# Substitutions in a nanobody against a HipA N-terminal domain

A methionine near the end of the target chain offers a binder two things to hold: a flexible, hydrophobic side chain and a stretch of backbone available for hydrogen bonds. The target is a bacterial HipA N-terminal subdomain 1 domain-containing protein, and the binder is a 113-residue nanobody (VHH). All structures and binding effects described here are computed, not measured.

Target sequence: MKQAGIFVNDVFCGILTEDEEGFHFAYDKSYLERKDAAPVSPTMPLTQRQYDKEMMFPVFDGLIPEGWLLDIASSSWKINPRDRMSLLMACCKDCIGNISVKPMSHE

Starting nanobody: EVQLVESGGGVVQPGGSLRLSCVASRISVRKNMMAWYRQTPGNQRDWLATIDVEADTTYADSVKGRFTVSRDNAKNTVYLQMNSLRPEDTALYYCRDLTLDYWGQGTLVTVSS

Structure prediction before any mutation:
């Protein structure tokens, strides 16, 4: 099980989890109480707290570099390019746009 | 079970500094994402700073350059160094384990002359 903290506009927004059943995203309750809270994606509105998919959510997957940039990143960091969760945590620590991704625990 | 105990709050003049401590029990601060929040009366708790498991830090714009989060793994403690304090920094300050979703009780910081 891997978990990443998702930050929107530098504010902690929620937790992305990968487990045996796929990928899960849950908005933080404190975040949902903000009057200025923005959804992580228009397809993941704040009216639903938890989302589940078999594959990585498009909004997060789209942050990972593609093509030859992915090849360089995966070979430099020795991360399997099919391991989207590990790539996300390695590639997206600095915000590009309004989303950044931080590891929640080592194990 | 898990306890987070904040300390180091007090009264300080504008422009002054304080260092808050958050001592954890039954969890390791090295293994979890830890954060600081603050709350003023009538308002929600505002996120201030996070330190992740790789010791990388992130700050809210309102405190960037003035506040520094750090940790001491041997003492199982997270710190918030607050410099150049302003009256608007007056608040109850909370430590939070984001990974396990535990909150401390808070420590009060008052910035006034």
């Amino acid at each position: 099980m891997k978990q990443a903290g998702i930050f929107v506009n530098d504010v902690f927004c929620g937790i992305l989890t990968e487990d045996e059943e796929g990928f899960h995203f849950a908005y933080d309750k404190s975040y949902l109480e903000r009057k200025d809270a923005a959804p992580v994606s228009p397809t993941m509105p704040l009216t639903q707290r938890q989302y589940d998919k078999e594959m990585m959510f498009p909004v997060f997957d789209g942050l990972i570099p593609e093509g030859w940039l992915l090849d360089i990143a995966s070979s430099s960091w020795k991360i399997n390019p099919r391991d989207r969760m590990s790539l996300l945590m390695a590639c997206c620590k600095d915000c590009i746009g309004n989303i950044s991704v931080k590891p929640m625990s080592h194990e | 079970e898990v306890q987070l105990v904040e300390s180091g709050g007090g009264v300080v003049q504008p422009g002054g500094s304080l260092r808050l401590s958050c001592v954890a029990s039954r969890i390791s601060v090295r293994k979890n994402m830890m954060a600081w929040y603050r709350q003023t009366p009538g308002n929600q708790r505002d996120w201030l700073a996070t330190i992740d498991v790789e010791a990388d830090t992130t700050y809210a714009d309102s405190v960037k350059g003035r506040f520094t989060v750090s940790r001491d793994n041997a003492k199982n403690t997270v710190y918030l160094q607050m410099n150049s304090l302003r009256p608007e920094d007056t608040a109850l300050y909370y430590c939070r384990d984001l990974t396990l979703d535990y909150w401390g009780q808070g420590t009060l910081v008052t910035v006034s002359s």

Numbering is sequential along each chain and follows no antibody scheme.

The methionine is target M104, and in the starting model binder M33 and T99 both lie against it. Binder V53 covers the neighbouring target residues P103, S105 and H106, while binder T50 and L98 rest on target F7 and F12, respectively. Binder E54, K64 and R96 form salt bridges with target K93, D10 and D28, in that order.

Each variant is built on the current lead, the best design so far, and compared with it. All substitutions are in the binder.

## T99N

T99N, in CDR3, is predicted to be beneficial. The threonine packs against target M104 and hydrogen bonds to its backbone. In this model the asparagine keeps only the packing, and binder M33 also loses its backbone hydrogen bond to M104, so the contacts do not explain the gain. This variant becomes the current lead.

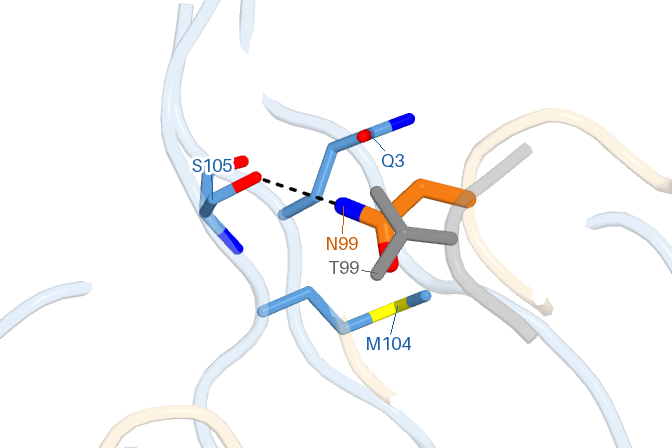
T99N beside target Q3, M104 and S105, with the old side chain in gray, the new one in orange and target residues in blue. Throughout, dashed lines are the polar contacts of just the one model drawn; a bond that most other predictions lack is treated as absent in the text.

## T50L and Y59I

With T50L and Y59I together in CDR2, the modelled interface deteriorates. Leucine still rests on target F7, while isoleucine gives up the tyrosine's marginal contact with target D10. Binder Q44 gains a backbone partner in target R34, but binder W47 loses target F7 and F12, and binder T58 loses F7. Disturbed packing over these rings is a plausible cost. The lead is unchanged.

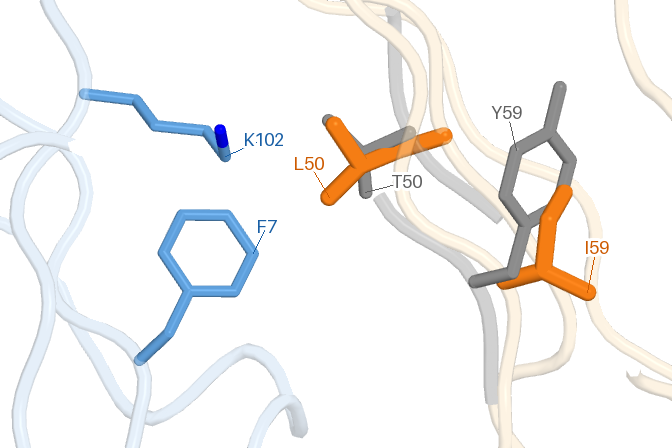
T50L and Y59I, shown with target F7 and K102.

## R96M and N99M

The CDR3 pair R96M and N99M is predicted to be severely damaging. No reliable bound arrangement emerges, so new contacts cannot be read. Methionine cannot replace the salt bridge from binder R96 to target D28, and it lacks the polar amide of binder N99 beside target M104. Either change could be responsible, and both are discarded.

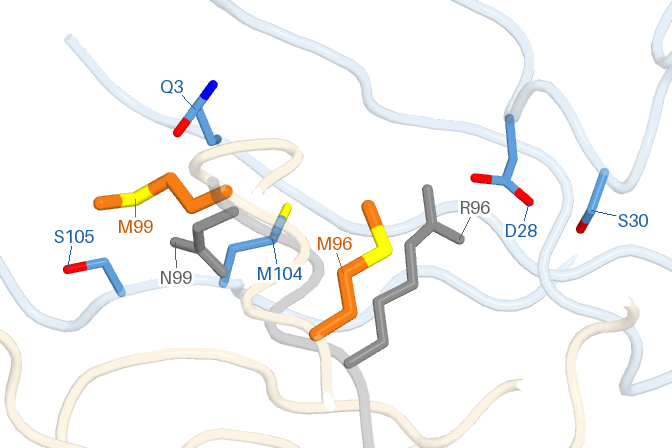
N99M and R96M near target Q3, D28, S30, M104 and S105.

## N32K and T50H

Combining N32K in CDR1 with T50H in CDR2 is predicted to weaken binding. Binder position 32 has no consistent contact before or after. Histidine at 50 stays on target F7, but the contacts of binder W47 and T58 with the target's phenylalanines disappear, as they do in the T50L variant. A larger residue here may crowd its neighbours, though neither variant isolates that effect. The lead stands.

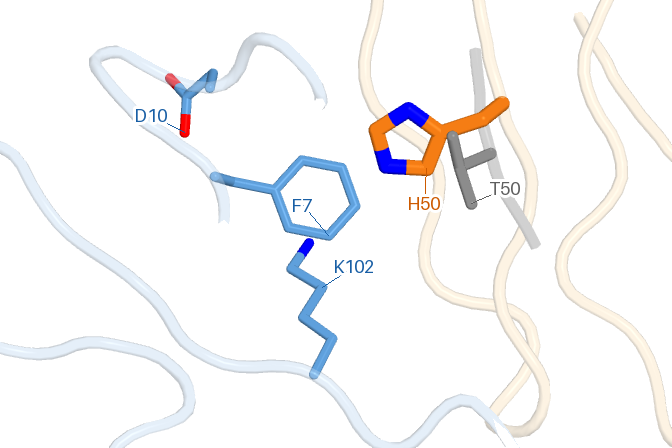
T50H with target F7, D10 and K102.

## T50V and L98Y

T50V in CDR2, paired with L98Y in CDR3, is predicted to be deleterious. Valine touches target K102 as well as F7, and tyrosine takes the leucine's place on target F12. Binder D52 and T58 gain polar contacts with target K102, yet T58 leaves target F7 and binder W47 leaves F12. Since valine is about the size of threonine, bulk at 50 cannot be the whole explanation for this recurring loss of packing. Neither substitution is kept.

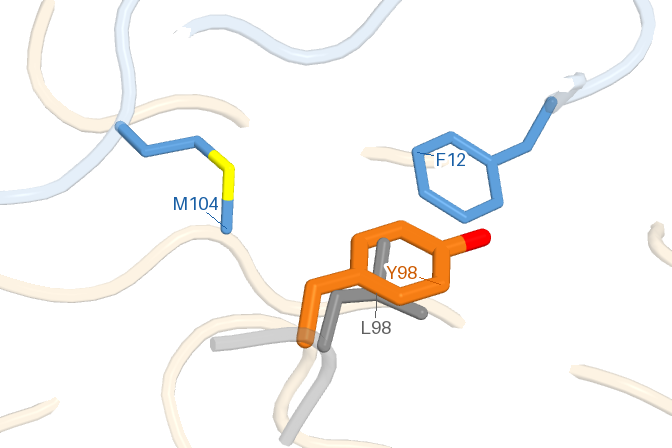
L98Y beside target F12 and M104.

## E54Q

E54Q, in CDR2, is predicted to be neutral. The glutamate's salt bridge with target K93 becomes a hydrogen bond, packing on target P103 persists, and binder R30 adds a backbone hydrogen bond to target H106. The negative charge therefore seems dispensable. With no clear gain, the lead retains E54.

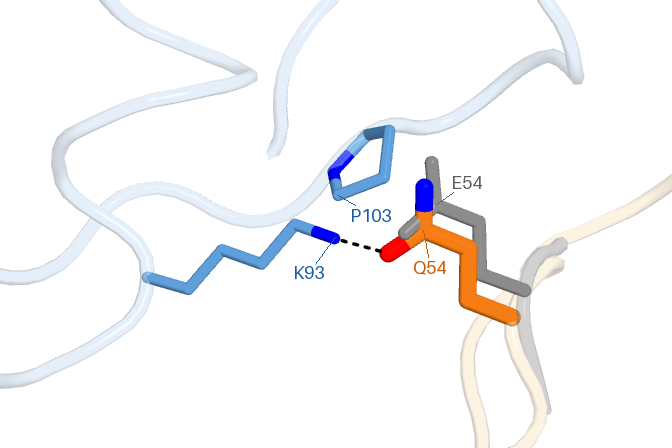
E54Q next to target K93 and P103.

## N99R

The modelled interface deteriorates with N99R. Arginine still lies against target M104, and binder Q44 gains a hydrogen bond to the backbone of target E33, but binder W47 loses target F7 and F12. The long, charged side chain may shift how the nanobody sits. N99 stays.

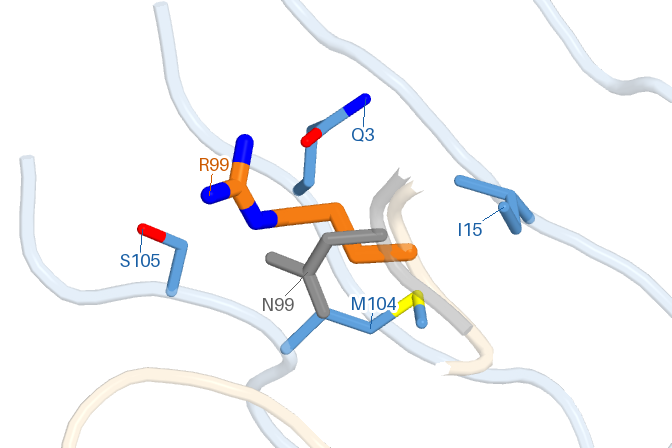
N99R among target Q3, I15, M104 and S105.

## V53I

V53I, in CDR2, is predicted to be advantageous. Valine packs against target P103, M104 and S105, whereas isoleucine touches only P103 and M104 in this model. Its extra carbon may fit these nonpolar side chains more closely, but the contacts themselves show no gain. I53 joins N99 in the current lead.

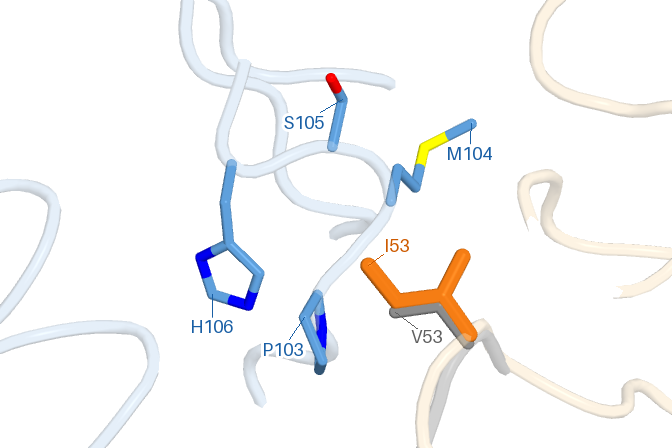
V53I against target P103, M104, S105 and H106.

## K31D

Reversing a CDR1 charge with K31D is predicted to weaken binding. The lysine only grazes target M104, while the aspartate packs against target H106 and hydrogen bonds to it. Binder I53 also reaches target S105 and H106, but binder W47 loses target F7. New contacts at the chain's end, which is probably mobile, may be worth less than packing on that ring. The substitution is dropped.

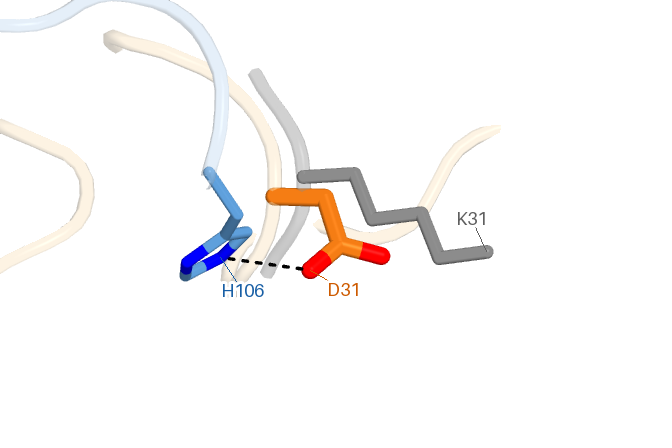
K31D beside target H106.

## T58S

T58S, in CDR2, is predicted to be deleterious. Both residues touch target F7, and binder D56 gains a salt bridge with target K93. Serine lacks the threonine's methyl group, so it may cover the ring less fully. The lead keeps T58.

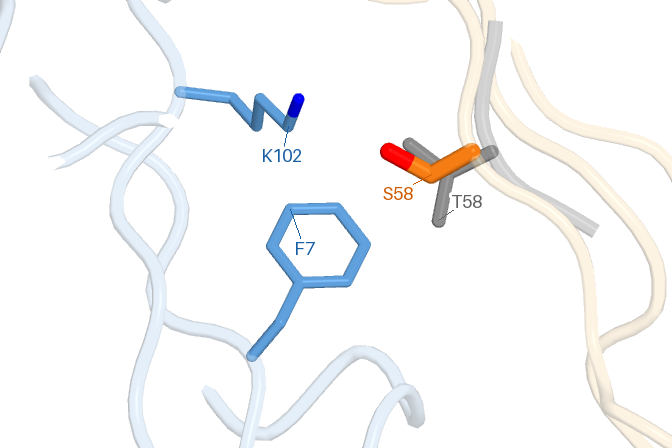
T58S with target F7 and K102.

## D52E and R96N

When D52E in CDR2 accompanies R96N in CDR3, the modelled interface deteriorates sharply. Position 52 trades packing on target P103 for a salt bridge with target K102, while asparagine at 96 no longer engages target D28. Binder K31 and M33 gain backbone hydrogen bonds, but binder N99 loses one to target M104 that the lead now shows, and binder W47 and E54 lose packing. The missing arginine is a likely contributor, though it is not tested alone here. The pair is set aside.

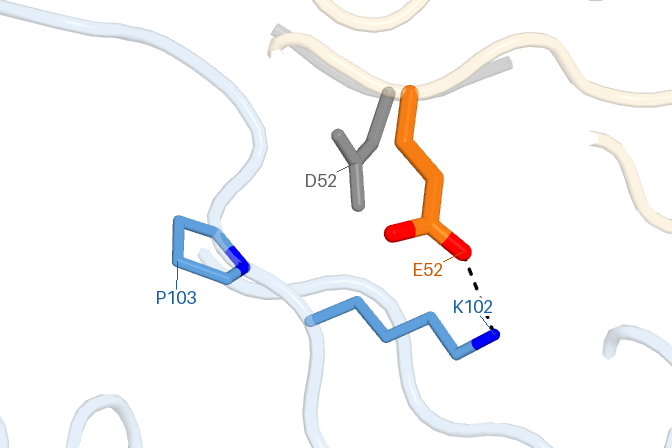
D52E near target K102 and P103.

## T58N

T58N is predicted to strengthen binding. Asparagine keeps the threonine's contact with target F7 and adds hydrogen bonds to target K102 and the backbone of target D10. Binder Y37 comes to rest on target D28, although binder W47 loses target F7. An amide can both donate and accept hydrogen bonds, and it reaches farther than the hydroxyl of serine or threonine, which may explain its advantage. N58 enters the current lead.

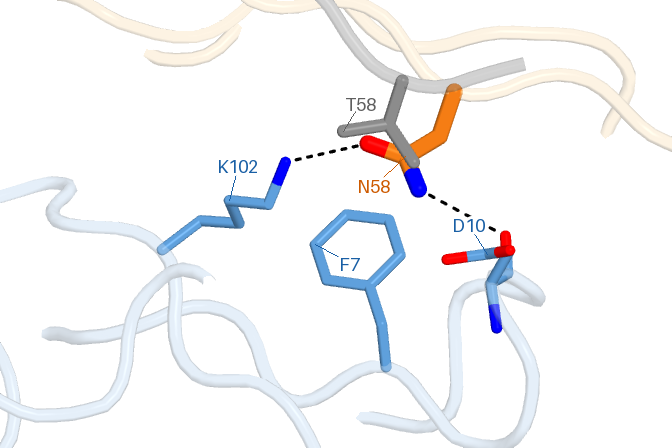
T58N alongside target F7, D10 and K102.

## N99T

The reversion N99T is predicted to be damaging. In the current lead, asparagine both packs on target M104 and hydrogen bonds to its backbone, while threonine keeps only the hydrogen bond. This agrees with the earlier preference for asparagine, which remains in place.

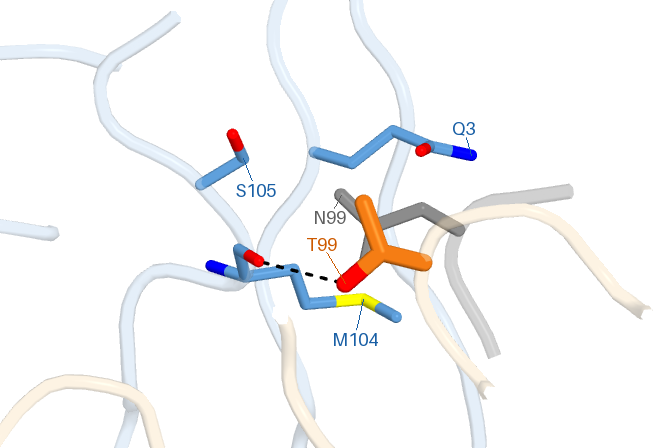
N99T with target Q3, M104 and S105.

## N99I

N99I is predicted to be strongly deleterious. The model finds no dependable placement for the nanobody. Isoleucine's side chain cannot hydrogen bond to the backbone of target M104, which suggests that nonpolar packing alone is insufficient here. The lead is unchanged.

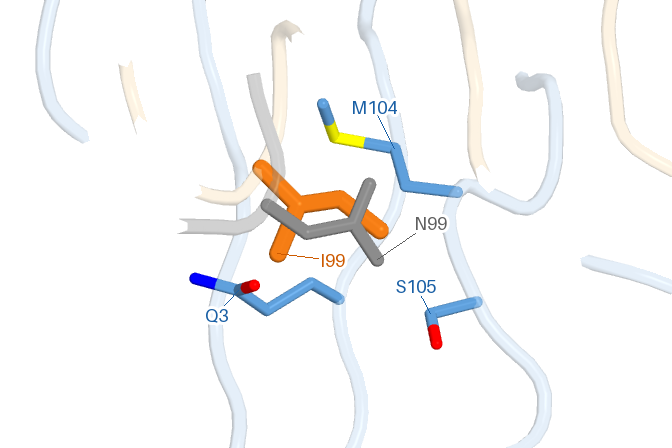
N99I near target Q3, M104 and S105.

## R96W

R96W is predicted to weaken binding. The arginine's salt bridge with target D28 gives way to a glancing contact from tryptophan. Binder K31 and M33 gain backbone hydrogen bonds and binder D52 reaches target K102, apparently without compensating. This single substitution supports a role for the charge pair, and R96 is retained.

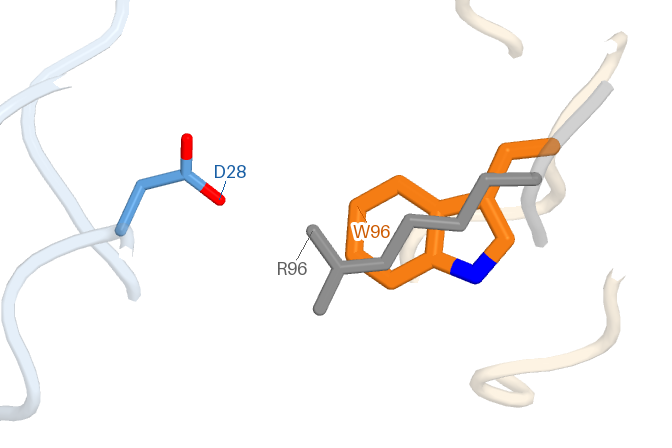
R96W beside target D28.

## I53V

The reversion I53V is predicted to be tolerated, with no clear change. Valine keeps the isoleucine's contacts with target P103, M104 and S105 and adds H106, which also hydrogen bonds to the backbone of binder R30. The earlier advantage of isoleucine may therefore be small or depend on context. The lead keeps I53.

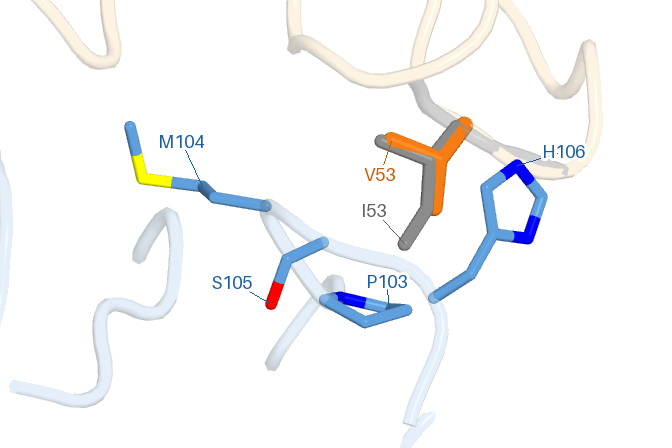
I53V against target P103, M104, S105 and H106.

## D52N and E54Y

With D52N and E54Y together in CDR2, the modelled interface improves. The aspartate only brushes target K102 and P103, whereas asparagine, a hydrogen bond donor, engages the backbone of P103. Tyrosine gives up the salt bridge with target K93 but packs against K93, P103 and H106, in keeping with the dispensable charge suggested by E54Q. Binder W47 regains target F7, while binder M33 loses it and binder N58 loses its bond to target D10. The credit cannot be divided between the substitutions, and both enter the current lead.

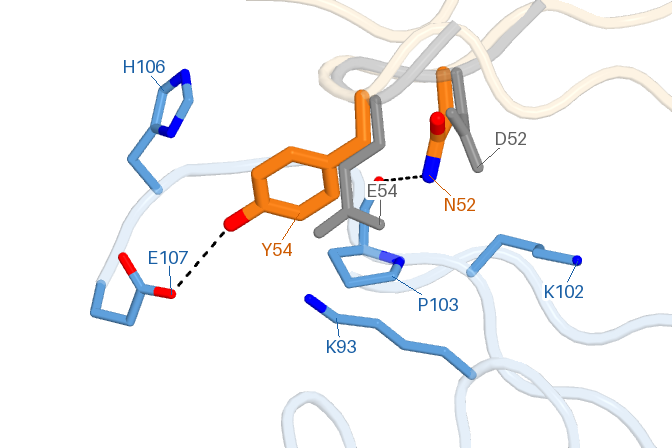
E54Y and D52N with target K93, K102, P103, H106 and E107.

## N99W

N99W is predicted to be highly damaging. No credible complex is obtained. The bulky indole probably cannot reproduce the asparagine's combination of packing and backbone hydrogen bonding at target M104. N99 stays.

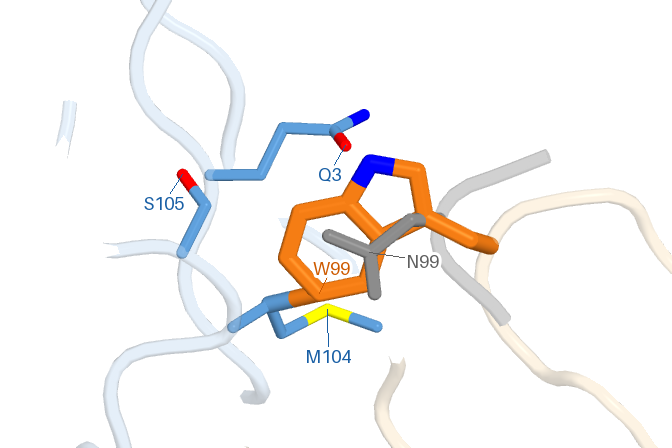
N99W near target Q3, M104 and S105.

## I53L and L98F

I53L in CDR2 with L98F in CDR3 is predicted to weaken binding greatly. Leucine at 53 touches the same target residues as isoleucine, P103 through H106. Phenylalanine at 98 extends from target F12 to I15 and M104, and binder N99 loses its hydrogen bond to the M104 backbone, even as binder M33 and N58 gain contacts. The ring may displace its neighbour N99, though an effect of I53L cannot be excluded. Neither is kept.

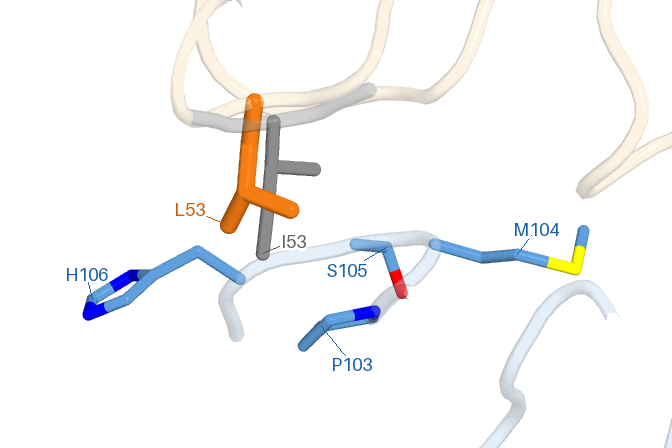
I53L beside target P103, M104, S105 and H106.

## The resulting design

The best design carries D52N, V53I, E54Y, T58N and T99N. Its interface is modelled with confidence, and it is predicted to bind far better than the starting nanobody.

Final nanobody: EVQLVESGGGVVQPGGSLRLSCVASRISVRKNMMAWYRQTPGNQRDWLATINIYADTNYADSVKGRFTVSRDNAKNTVYLQMNSLRPEDTALYYCRDLNLDYWGQGTLVTVSS

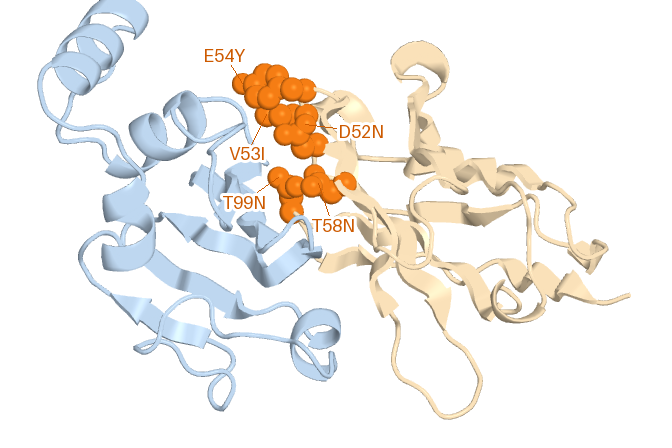
The whole final complex, with the target in pale blue, the binder in pale orange and side chains that differ from the start as orange spheres.

## What this target wants from a binder

Along target P103 to H106, the predictions favor compact polar groups that reach the backbone, with packing around them. Asparagine is the preferred residue tested at binder position 99, where threonine and arginine fare worse and isoleucine and tryptophan far worse. Binder M33 also covers target M104, and isoleucine or valine suits position 53. Asparagine at 52 and tyrosine at 54 are favored as a pair.

Over target F7 and F12, the predictions favor retaining binder W47, T50 and L98, with asparagine at 58 ahead of threonine or serine. Every variant that replaces T50 or puts an aromatic ring at 98 fares worse, although each includes a second substitution.

Among the charge pairs, the predictions favor keeping binder R96 opposite target D28, while the salt bridge to target K93 appears expendable. They argue against giving up that arginine, the fit at 99 or packing on the phenylalanines simply to add contacts elsewhere.